Editing a minibinder against the citrate lyase acyl carrier protein

The target is citrate lyase subunit gamma (acyl carrier protein) from Selenomonadales, possibly one domain of it: MSETKRLRHAATAGFEEKNDLLVRAVPANQGAGIQISITSPVLLQFGDHIRDLVAETVKTAGFDDIIVEIKDKGAWDYTIQARLLAALERGMKDE

The starting minibinder: SKELNKRAKKAAEKLFKLIEKTIKKYSDSERAKDAEDSLKVYDRHTKNPFEKFFQALFVVGKVADELPPKIKKKLKKKAKKIVKEELGIN

Computed backbone of the complex, before any changes:
């Protein structure tokens, strides 16, 4: 039986710089689902791909009811995943 | 291929160690430490050795950008040597 988790507090990872991205993860209300907001220089061409990648990463990491804000500056998939996972782990740590 | 996967994994491991050693010795930068932390997290969540390798190269670049020119050049030379020795890429 798979259990989902709630992010404990808002957290960020990365920087809004060339080939990088800034990720902000924020707990959402119960039942809100996974809400994704993306800005990117390649949004028209790859926005659906980036959204799917982010949603799959969040779901596989076991999270729901979360807001994920992505400010992408041309990051590759592996960098998007790395920064997103780091934000999720930071959002679970005690301050 | 199975052999290429093993070489990519070895290259990534060497780059991880290079990054960690470089930050400990030369850097107190939040940007460099943040990049290293994200790489360690990614390593725990992925099994794809090529994605680990490419993310590690990205992190070498982020760390290098936080270093004085002489040390940046040394770091990049070491990273290039690892890539050439393990993967045969120039």
């Amino acid at each position: 039986m798979s259990e989902t988790k709630r992010l404990r507090h808002a957290a960020t990872a990365g920087f809004e710089e060339k080939n990088d991205l800034l990720v902000r993860a924020v707990p959402a209300n119960q039942g809100a689902g996974i809400q994704i907001s993306i800005t990117s220089p390649v949004l028209l061409q790859f926005g659906d791909h980036i959204r799917d990648l982010v949603a799959e990463t969040v779901k596989t990491a076991g999270f729901d009811d979360i807001i994920v804000e992505i400010k992408d500056k041309g990051a590759w998939d592996y960098t998007i995943q790395a920064r997103l996972l780091a934000a999720l782990e930071r959002g679970m740590k005690d301050e | 291929s199975k052999e290429l996967n093993k070489r990519a994994k070895k290259a990534a491991e060497k780059l991880f160690k290079l990054i960690e050693k470089t930050i400990k010795k030369y850097s107190d930068s939040e940007r460099a430490k943040d990049a290293e932390d994200s790489l360690k997290v990614y390593d725990r969540h992925t099994k794809n050795p090529f994605e680990k390798f490419f993310q590690a190269l990205f992190v070498v670049g982020k760390v290098a950008d936080e270093l004085p020119p002489k040390i940046k050049k040394k770091l990049k030379k070491k990273a290039k040597k690892i890539v050439k020795e393990e993967l045969g890429i120039n």

All structures and binding outcomes here are computed predictions, with no affinity measurements behind them.

1. Problem: The template, meaning the best binder so far, is initially the starting design. What does Val41→Ile/Phe58→Tyr, in its helices 2 and 3, do? Solution: Predicted affinity falls sharply. Like valine, Ile41 rests against the target's Leu85, Ala86 and Glu89. Tyr58 adds hydrogen bonds to the target's Asp20 and Asn19 backbone, but the binder's Asp34 loses its backbone-mediated hydrogen bonds with target Gly14 and Arg83. The extra bulk may disturb the fit nearby. The template stays.

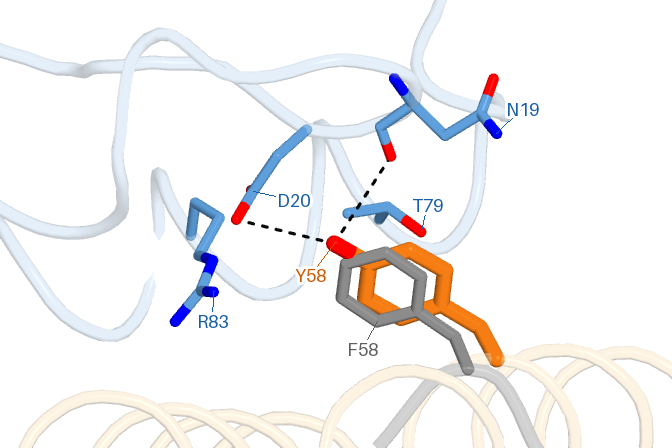
Phe58→Tyr beside target Asn19, Asp20, Thr79 and Arg83, with the old side chain gray, the new one orange and target residues blue. Here and below, any dashes link polar atoms that lie close in one sampled model; some don't hold up in repeat predictions, and the text doesn't count them.

2. Problem: How does the mutant Arg31→Met/Arg44→Tyr, with both edits in binder helix 2, fare? Solution: It takes a large predicted loss and cannot be placed reliably on the target. In the template, Arg31 lies against the target's loop residue Phe15 and forms a salt bridge with neighboring Glu17, while Arg44 pairs with target Glu89. Neither replacement is charged, which plausibly frees the helix at two separate points.

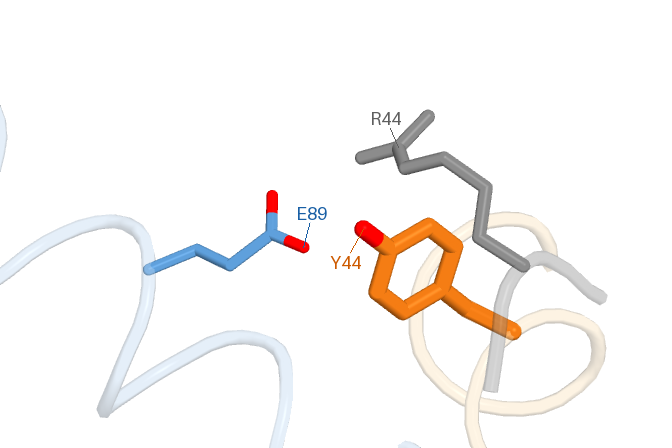
Arg44→Tyr near target Glu89, with the mutant laid onto the template's pose.

3. Problem: What follows from Val41→Pro/Arg44→Gln, about a turn apart in binder helix 2? Solution: The predicted effect is strongly negative, and the binding geometry becomes uncertain. Proline lacks the backbone NH that a helix needs, so it may distort the stretch facing the target's Leu85 and Ala86. Glutamine cannot supply arginine's charge to target Glu89. Either could contribute.

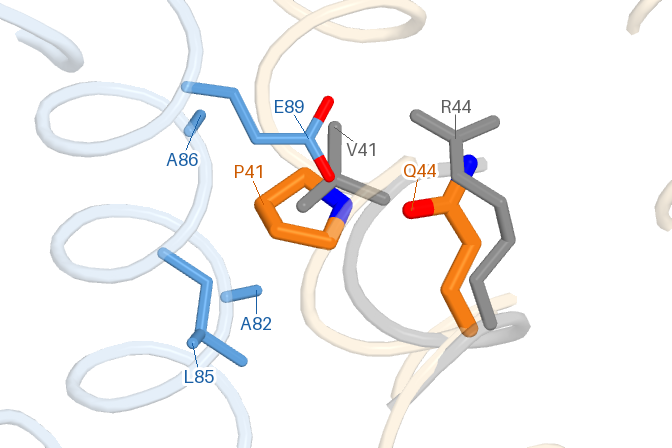
Val41→Pro/Arg44→Gln laid onto the template's pose, near target Ala82, Leu85, Ala86 and Glu89.

4. Problem: Does Asp37→Ile/Arg44→Gln, again in binder helix 2, help or hurt? Solution: Predicted affinity decreases greatly. Asp37 forms a salt bridge with the target's Arg90, which Ile37 only grazes, and Gln44 has no lasting partner in place of target Glu89. These adjacent, oppositely charged target residues seem to favor matching charges on the binder.

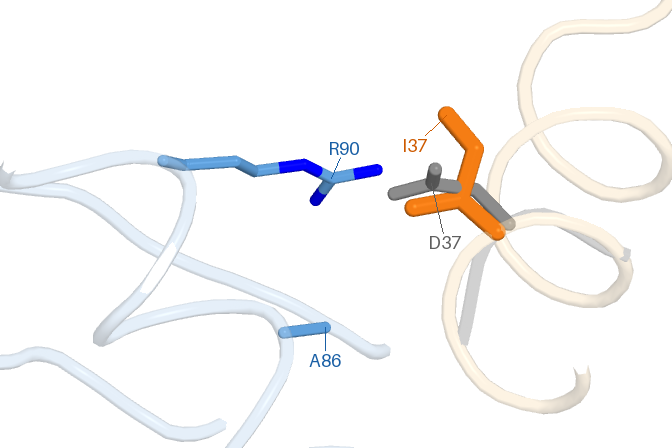
Asp37→Ile beside target Ala86 and Arg90.

5. Problem: What happens with Asp34→Glu/Glu51→Leu, in binder helices 2 and 3? Solution: The pair is computed to be unfavorable, and the binder docks differently. In the template, Asp34 touches the target's Phe15, hydrogen-bonds with Gly14 and Arg83, and forms salt bridges with Arg83 and Arg90. Glu51 merely brushes target Tyr78 and Gln81. Neither replacement keeps a stable contact. Glutamate preserves the charge at 34 but may be too long for that network.

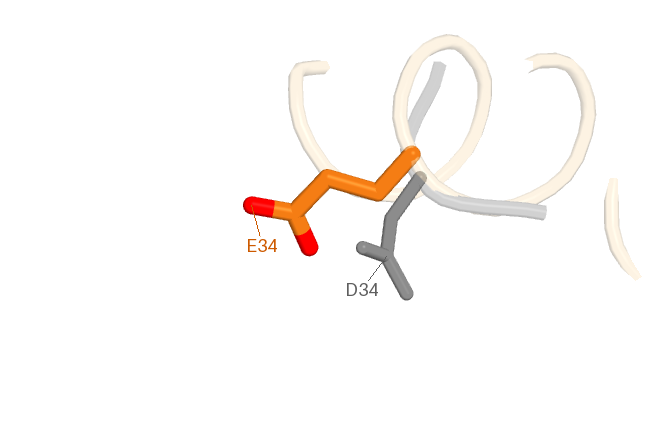
Asp34→Glu with the old binder laid onto the new pose, where no target residue is near enough to draw.

6. Problem: How does Val41→Pro/Glu51→Lys, also in binder helices 2 and 3, compare with the template? Solution: Predicted affinity drops steeply, and the pose shifts. Pro41 gives up the target's Leu85 and Ala86 and only skims Glu89, while Lys51 finds no regular partner. The binder's Ser38 loses its hydrogen bond to target Arg83, and its Gln55 and Phe58 leave target Thr79 and Asn19, respectively. Such widespread change is consistent with a distorted helix, though the charge reversal may contribute.

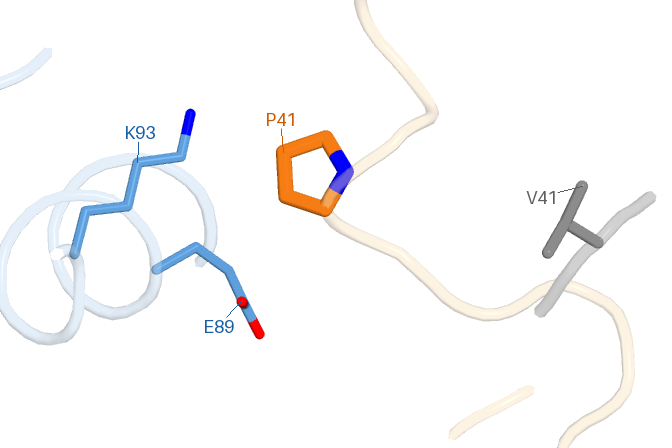
Val41→Pro near target Glu89 and Lys93, with the old binder laid onto the new pose.

7. Problem: What is the effect of Arg31→Ser/Tyr42→Leu in binder helix 2? Solution: The predicted loss is large, and no dependable pose emerges. The template's Tyr42 covers the target's Tyr78, Gln81 and Ala82, a helical patch that leucine may fill less well. Serine is also too short and too neutral to replace Arg31's salt bridge with target Glu17.

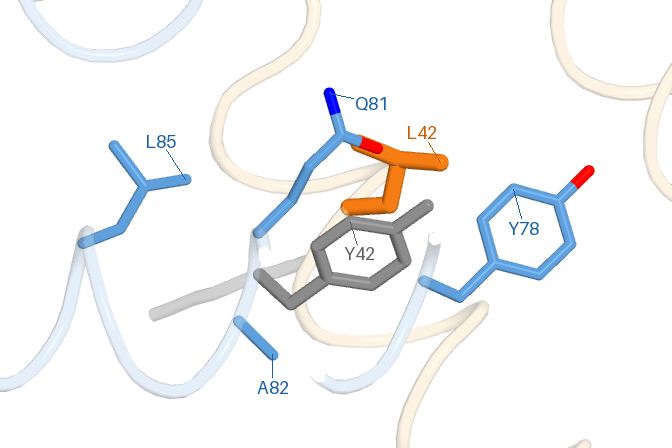
Tyr42→Leu beside target Tyr78, Gln81, Ala82 and Leu85.

8. Problem: And Arg31→Ser/Asp43→Pro, in the same binder helix? Solution: This mutant is computed to be highly unfavorable, with its placement unresolved. Asp43 has no persistent contact with the target, but proline there could still bend the helix carrying the binder's Val41, Tyr42 and Arg44. The charge facing target Glu17 is removed as well.

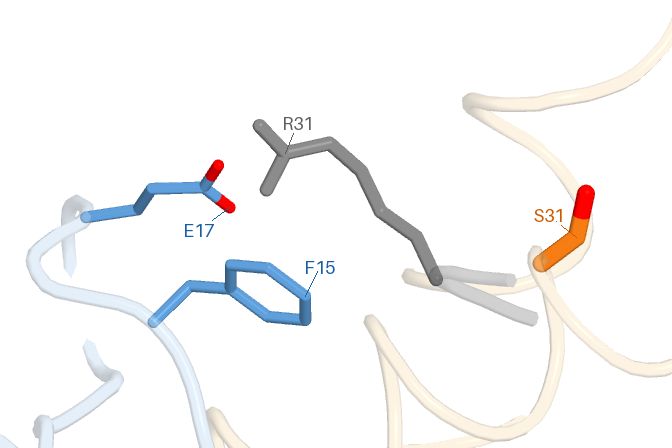
Arg31→Ser near target Phe15 and Glu17, with the mutant laid onto the template's pose.

9. Problem: Where does Ala35→Ile/Tyr42→Phe, within binder helix 2, lead? Solution: Predicted affinity falls a long way, and the modelled complex is unreliable. Ala35 sits just within reach of the target's Arg83, where a branched side chain might crowd the fit. Phe42 keeps the ring that faces target Tyr78 but lacks the hydroxyl. The two effects cannot be separated.

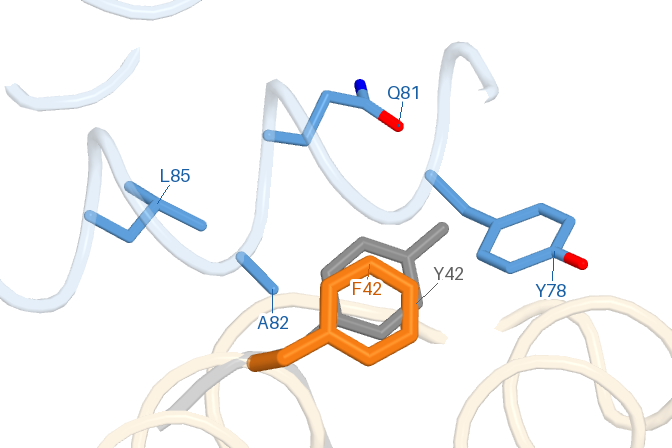
Tyr42→Phe beside target Tyr78, Gln81, Ala82 and Leu85.

10. Problem: What comes of Phe54→Leu/Gln55→Met, neighbors in binder helix 3? Solution: Predicted affinity rises. Leu54 leans on the target's Tyr78, as phenylalanine does. Met55 keeps glutamine's packing against target Tyr78, Thr79 and Ala82 while giving up its hydrogen bonds to Thr79, and the binder's Phe58 leaves target Asn19. Flexible nonpolar side chains may suit this largely hydrophobic patch better than those hydrogen bonds do, though neither edit can be credited alone. Both enter the template.

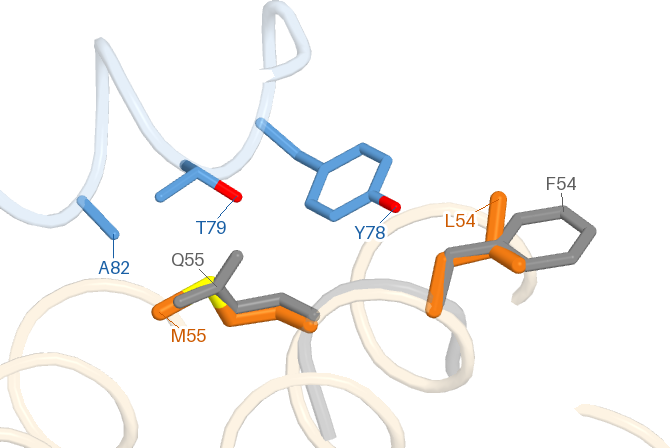
Phe54→Leu/Gln55→Met beside target Tyr78, Thr79 and Ala82.

11. Problem: How does this template respond to Val41→Ala/His45→Ile in helix 2? Solution: Predicted affinity is essentially unchanged. Ala41 still meets the target's Leu85 and Ala86 but no longer reaches Glu89, and Ile45 takes over histidine's contact with Leu85. This nonpolar spot appears to accept different shapes, or the edits offset each other. Neither is kept.

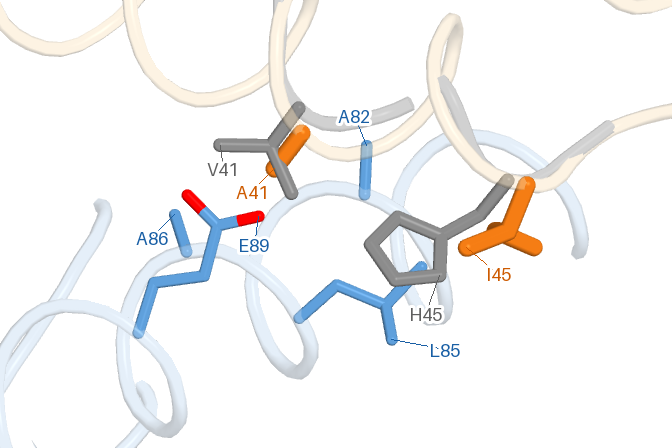
Val41→Ala/His45→Ile beside target Ala82, Leu85, Ala86 and Glu89.

12. Problem: What does Glu51→Asp/Val83→Ser, in binder helices 3 and 4, bring? Solution: It brings a predicted gain. Glu51 lightly touches the target's Tyr78 and Gln81, the shorter Asp51 only Tyr78. The binder's position 83 makes no sustained target contact as valine or serine. The contacts do not explain the improvement. Both edits join the template.

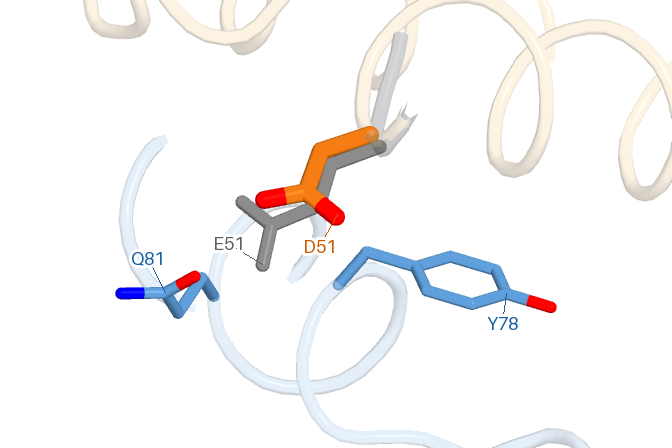
Glu51→Asp near target Tyr78 and Gln81.

13. Problem: How does Ala35→Leu/Lys62→Leu, in binder helices 2 and 3, turn out? Solution: Predicted affinity decreases sharply as the binder shifts. Lys62, although near the target's positive Arg83, forms salt bridges with target Glu17 and Asp20. Neither leucine holds a target contact. The binder's Arg31 also loses its bridge to Glu17, and its Met55 and Phe58 leave target Thr79 and Asp20, respectively. Lost charge at 62, crowding at 35, or both could be responsible.

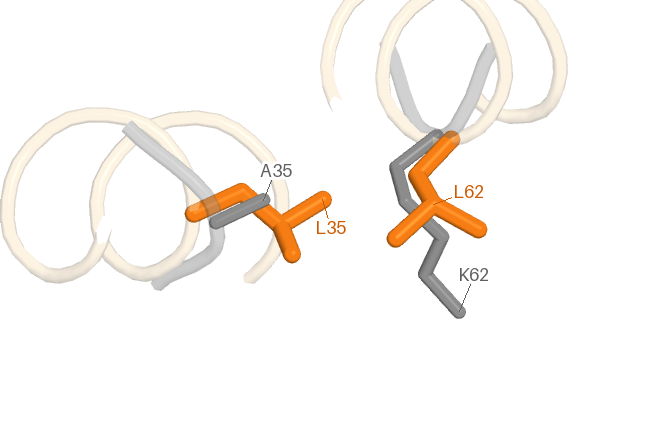
Ala35→Leu/Lys62→Leu with the old binder laid onto the new pose, where no target residue is near enough to draw.

14. Problem: What results from Arg44→Lys/Leu54→Ile, in binder helices 2 and 3? Solution: The predicted effect is strongly negative. Yet Lys44 retains the salt bridge with the target's Glu89, and Ile54 keeps target Tyr78 while adding Trp76, so the contacts offer no explanation. Arginine's broader charged tip may matter, or isoleucine's branching near the backbone may suit the helix poorly.

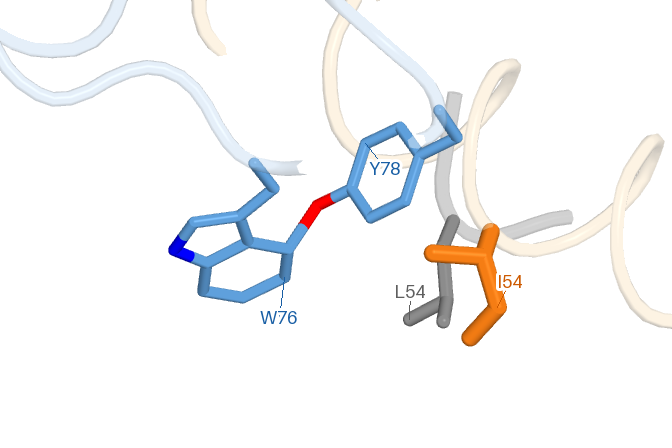
Leu54→Ile beside target Trp76 and Tyr78.

15. Problem: What about Asp51→Asn/Leu54→Met, both in binder helix 3? Solution: The predicted effect is about neutral. Asn51 brushes the target's Tyr78 as aspartate does, and Met54 lies against that ring as leucine does. This suggests that 51 need not be charged and that 54 accepts another flexible nonpolar residue. The template stands.

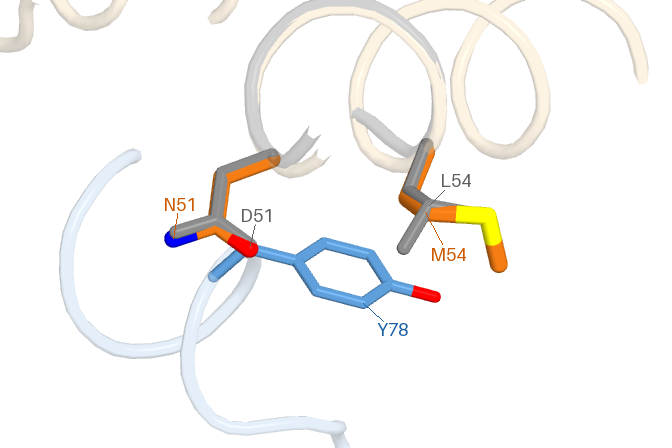
Asp51→Asn/Leu54→Met beside target Tyr78.

16. Problem: How does Arg31→Leu/Arg44→Ser in binder helix 2 perform? Solution: The outcome is a large predicted loss. Leu31 still touches the target's Phe15 but cannot pair with Glu17, and Ser44 drops the link to target Glu89. The binder's Ser38 and Met55 also stop packing against target Ala82 and Thr79, respectively. Nonpolar contact with Phe15 apparently cannot offset the missing charges.

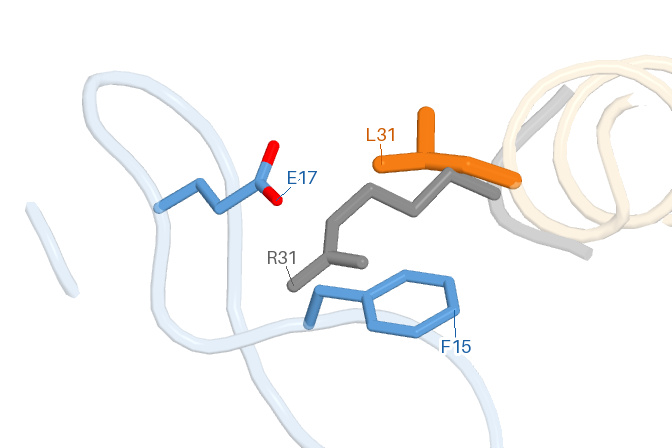
Arg31→Leu beside target Phe15 and Glu17.

17. Problem: What does Asp34→Thr/Lys62→Tyr, in binder helices 2 and 3, change? Solution: It is computed to be very unfavorable, leaving no trustworthy pose. Threonine cannot reproduce Asp34's salt bridges with the target's Arg83 and Arg90, nor tyrosine those of Lys62 with target Glu17 and Asp20. Hydroxyl groups seem poor substitutes in this highly charged region.

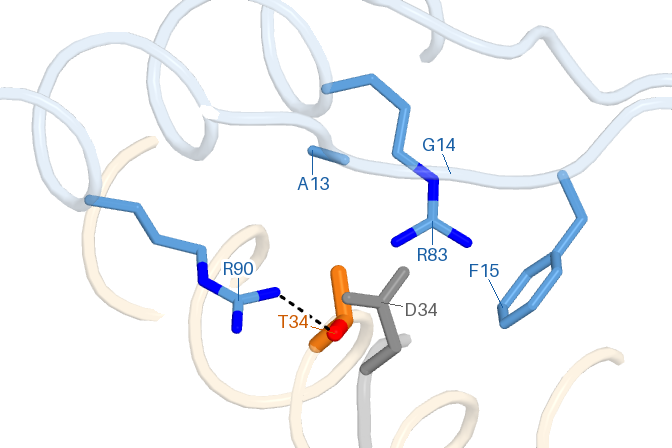
Asp34→Thr near target Ala13, Gly14, Phe15, Arg83 and Arg90.

18. Problem: What is the result of Arg31→Ser/Pro68→Ala, in binder helix 2 and a loop? Solution: Predicted affinity falls. Ser31 stays against the target's Phe15 but loses Glu17, while the binder's Ser38 gains packing against target Arg83. Position 68 has no enduring target contact either way. The missing salt bridge is the likelier cause, although a looser loop cannot be excluded.

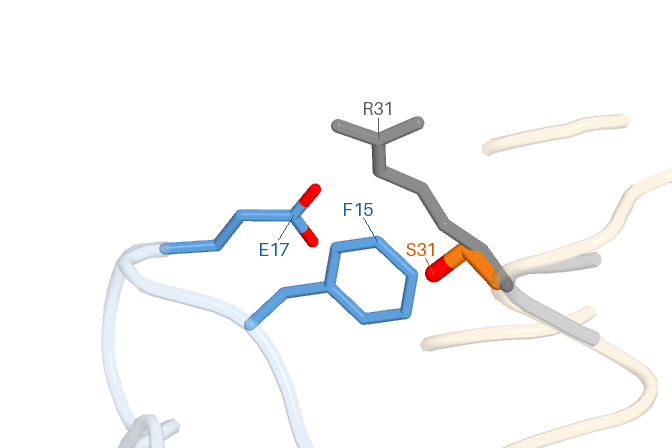
Arg31→Ser beside target Phe15 and Glu17.

The best design overall is mutant 12, which carries Glu51→Asp/Phe54→Leu/Gln55→Met/Val83→Ser. Its predicted affinity is far above that of the start, and its interface is modelled with confidence.

The final sequence: SKELNKRAKKAAEKLFKLIEKTIKKYSDSERAKDAEDSLKVYDRHTKNPFDKFLMALFVVGKVADELPPKIKKKLKKKAKKISKEELGIN

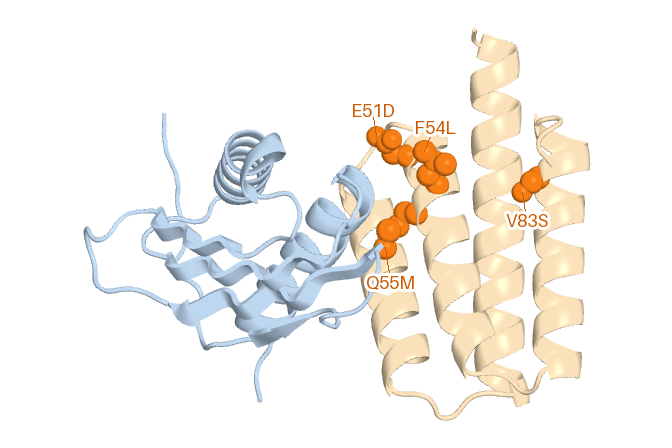
The final complex, with the target pale blue, the binder pale orange and side chains that differ from the start as orange spheres.

Against this target, the predictions favor a binder that matches its charges: Arg31 and Lys62 facing the target's Glu17 and Asp20, Asp34 and Asp37 facing its Arg83 and Arg90, and Arg44 facing its Glu89. Every mutant altering one of these has lower predicted affinity, even when the charge is preserved, although each carries a second edit.

Along the target's helical face, the predictions favor mostly nonpolar packing: binder Leu54 or Met54 on target Tyr78, binder Met55 across target Tyr78, Thr79 and Ala82, and binder Phe58 against target Thr79 and Asp20. They support keeping the binder's Tyr42 over target Tyr78, Gln81 and Ala82, and its small Ser38 hydrogen-bonded to target Arg83. Near target Leu85, binder positions 41 and 45 accept valine with histidine or alanine with isoleucine. On the evidence of these paired edits, the predictions disfavor proline within binder helix 2, bulk at position 35, and neutral replacements for the salt-bridging residues.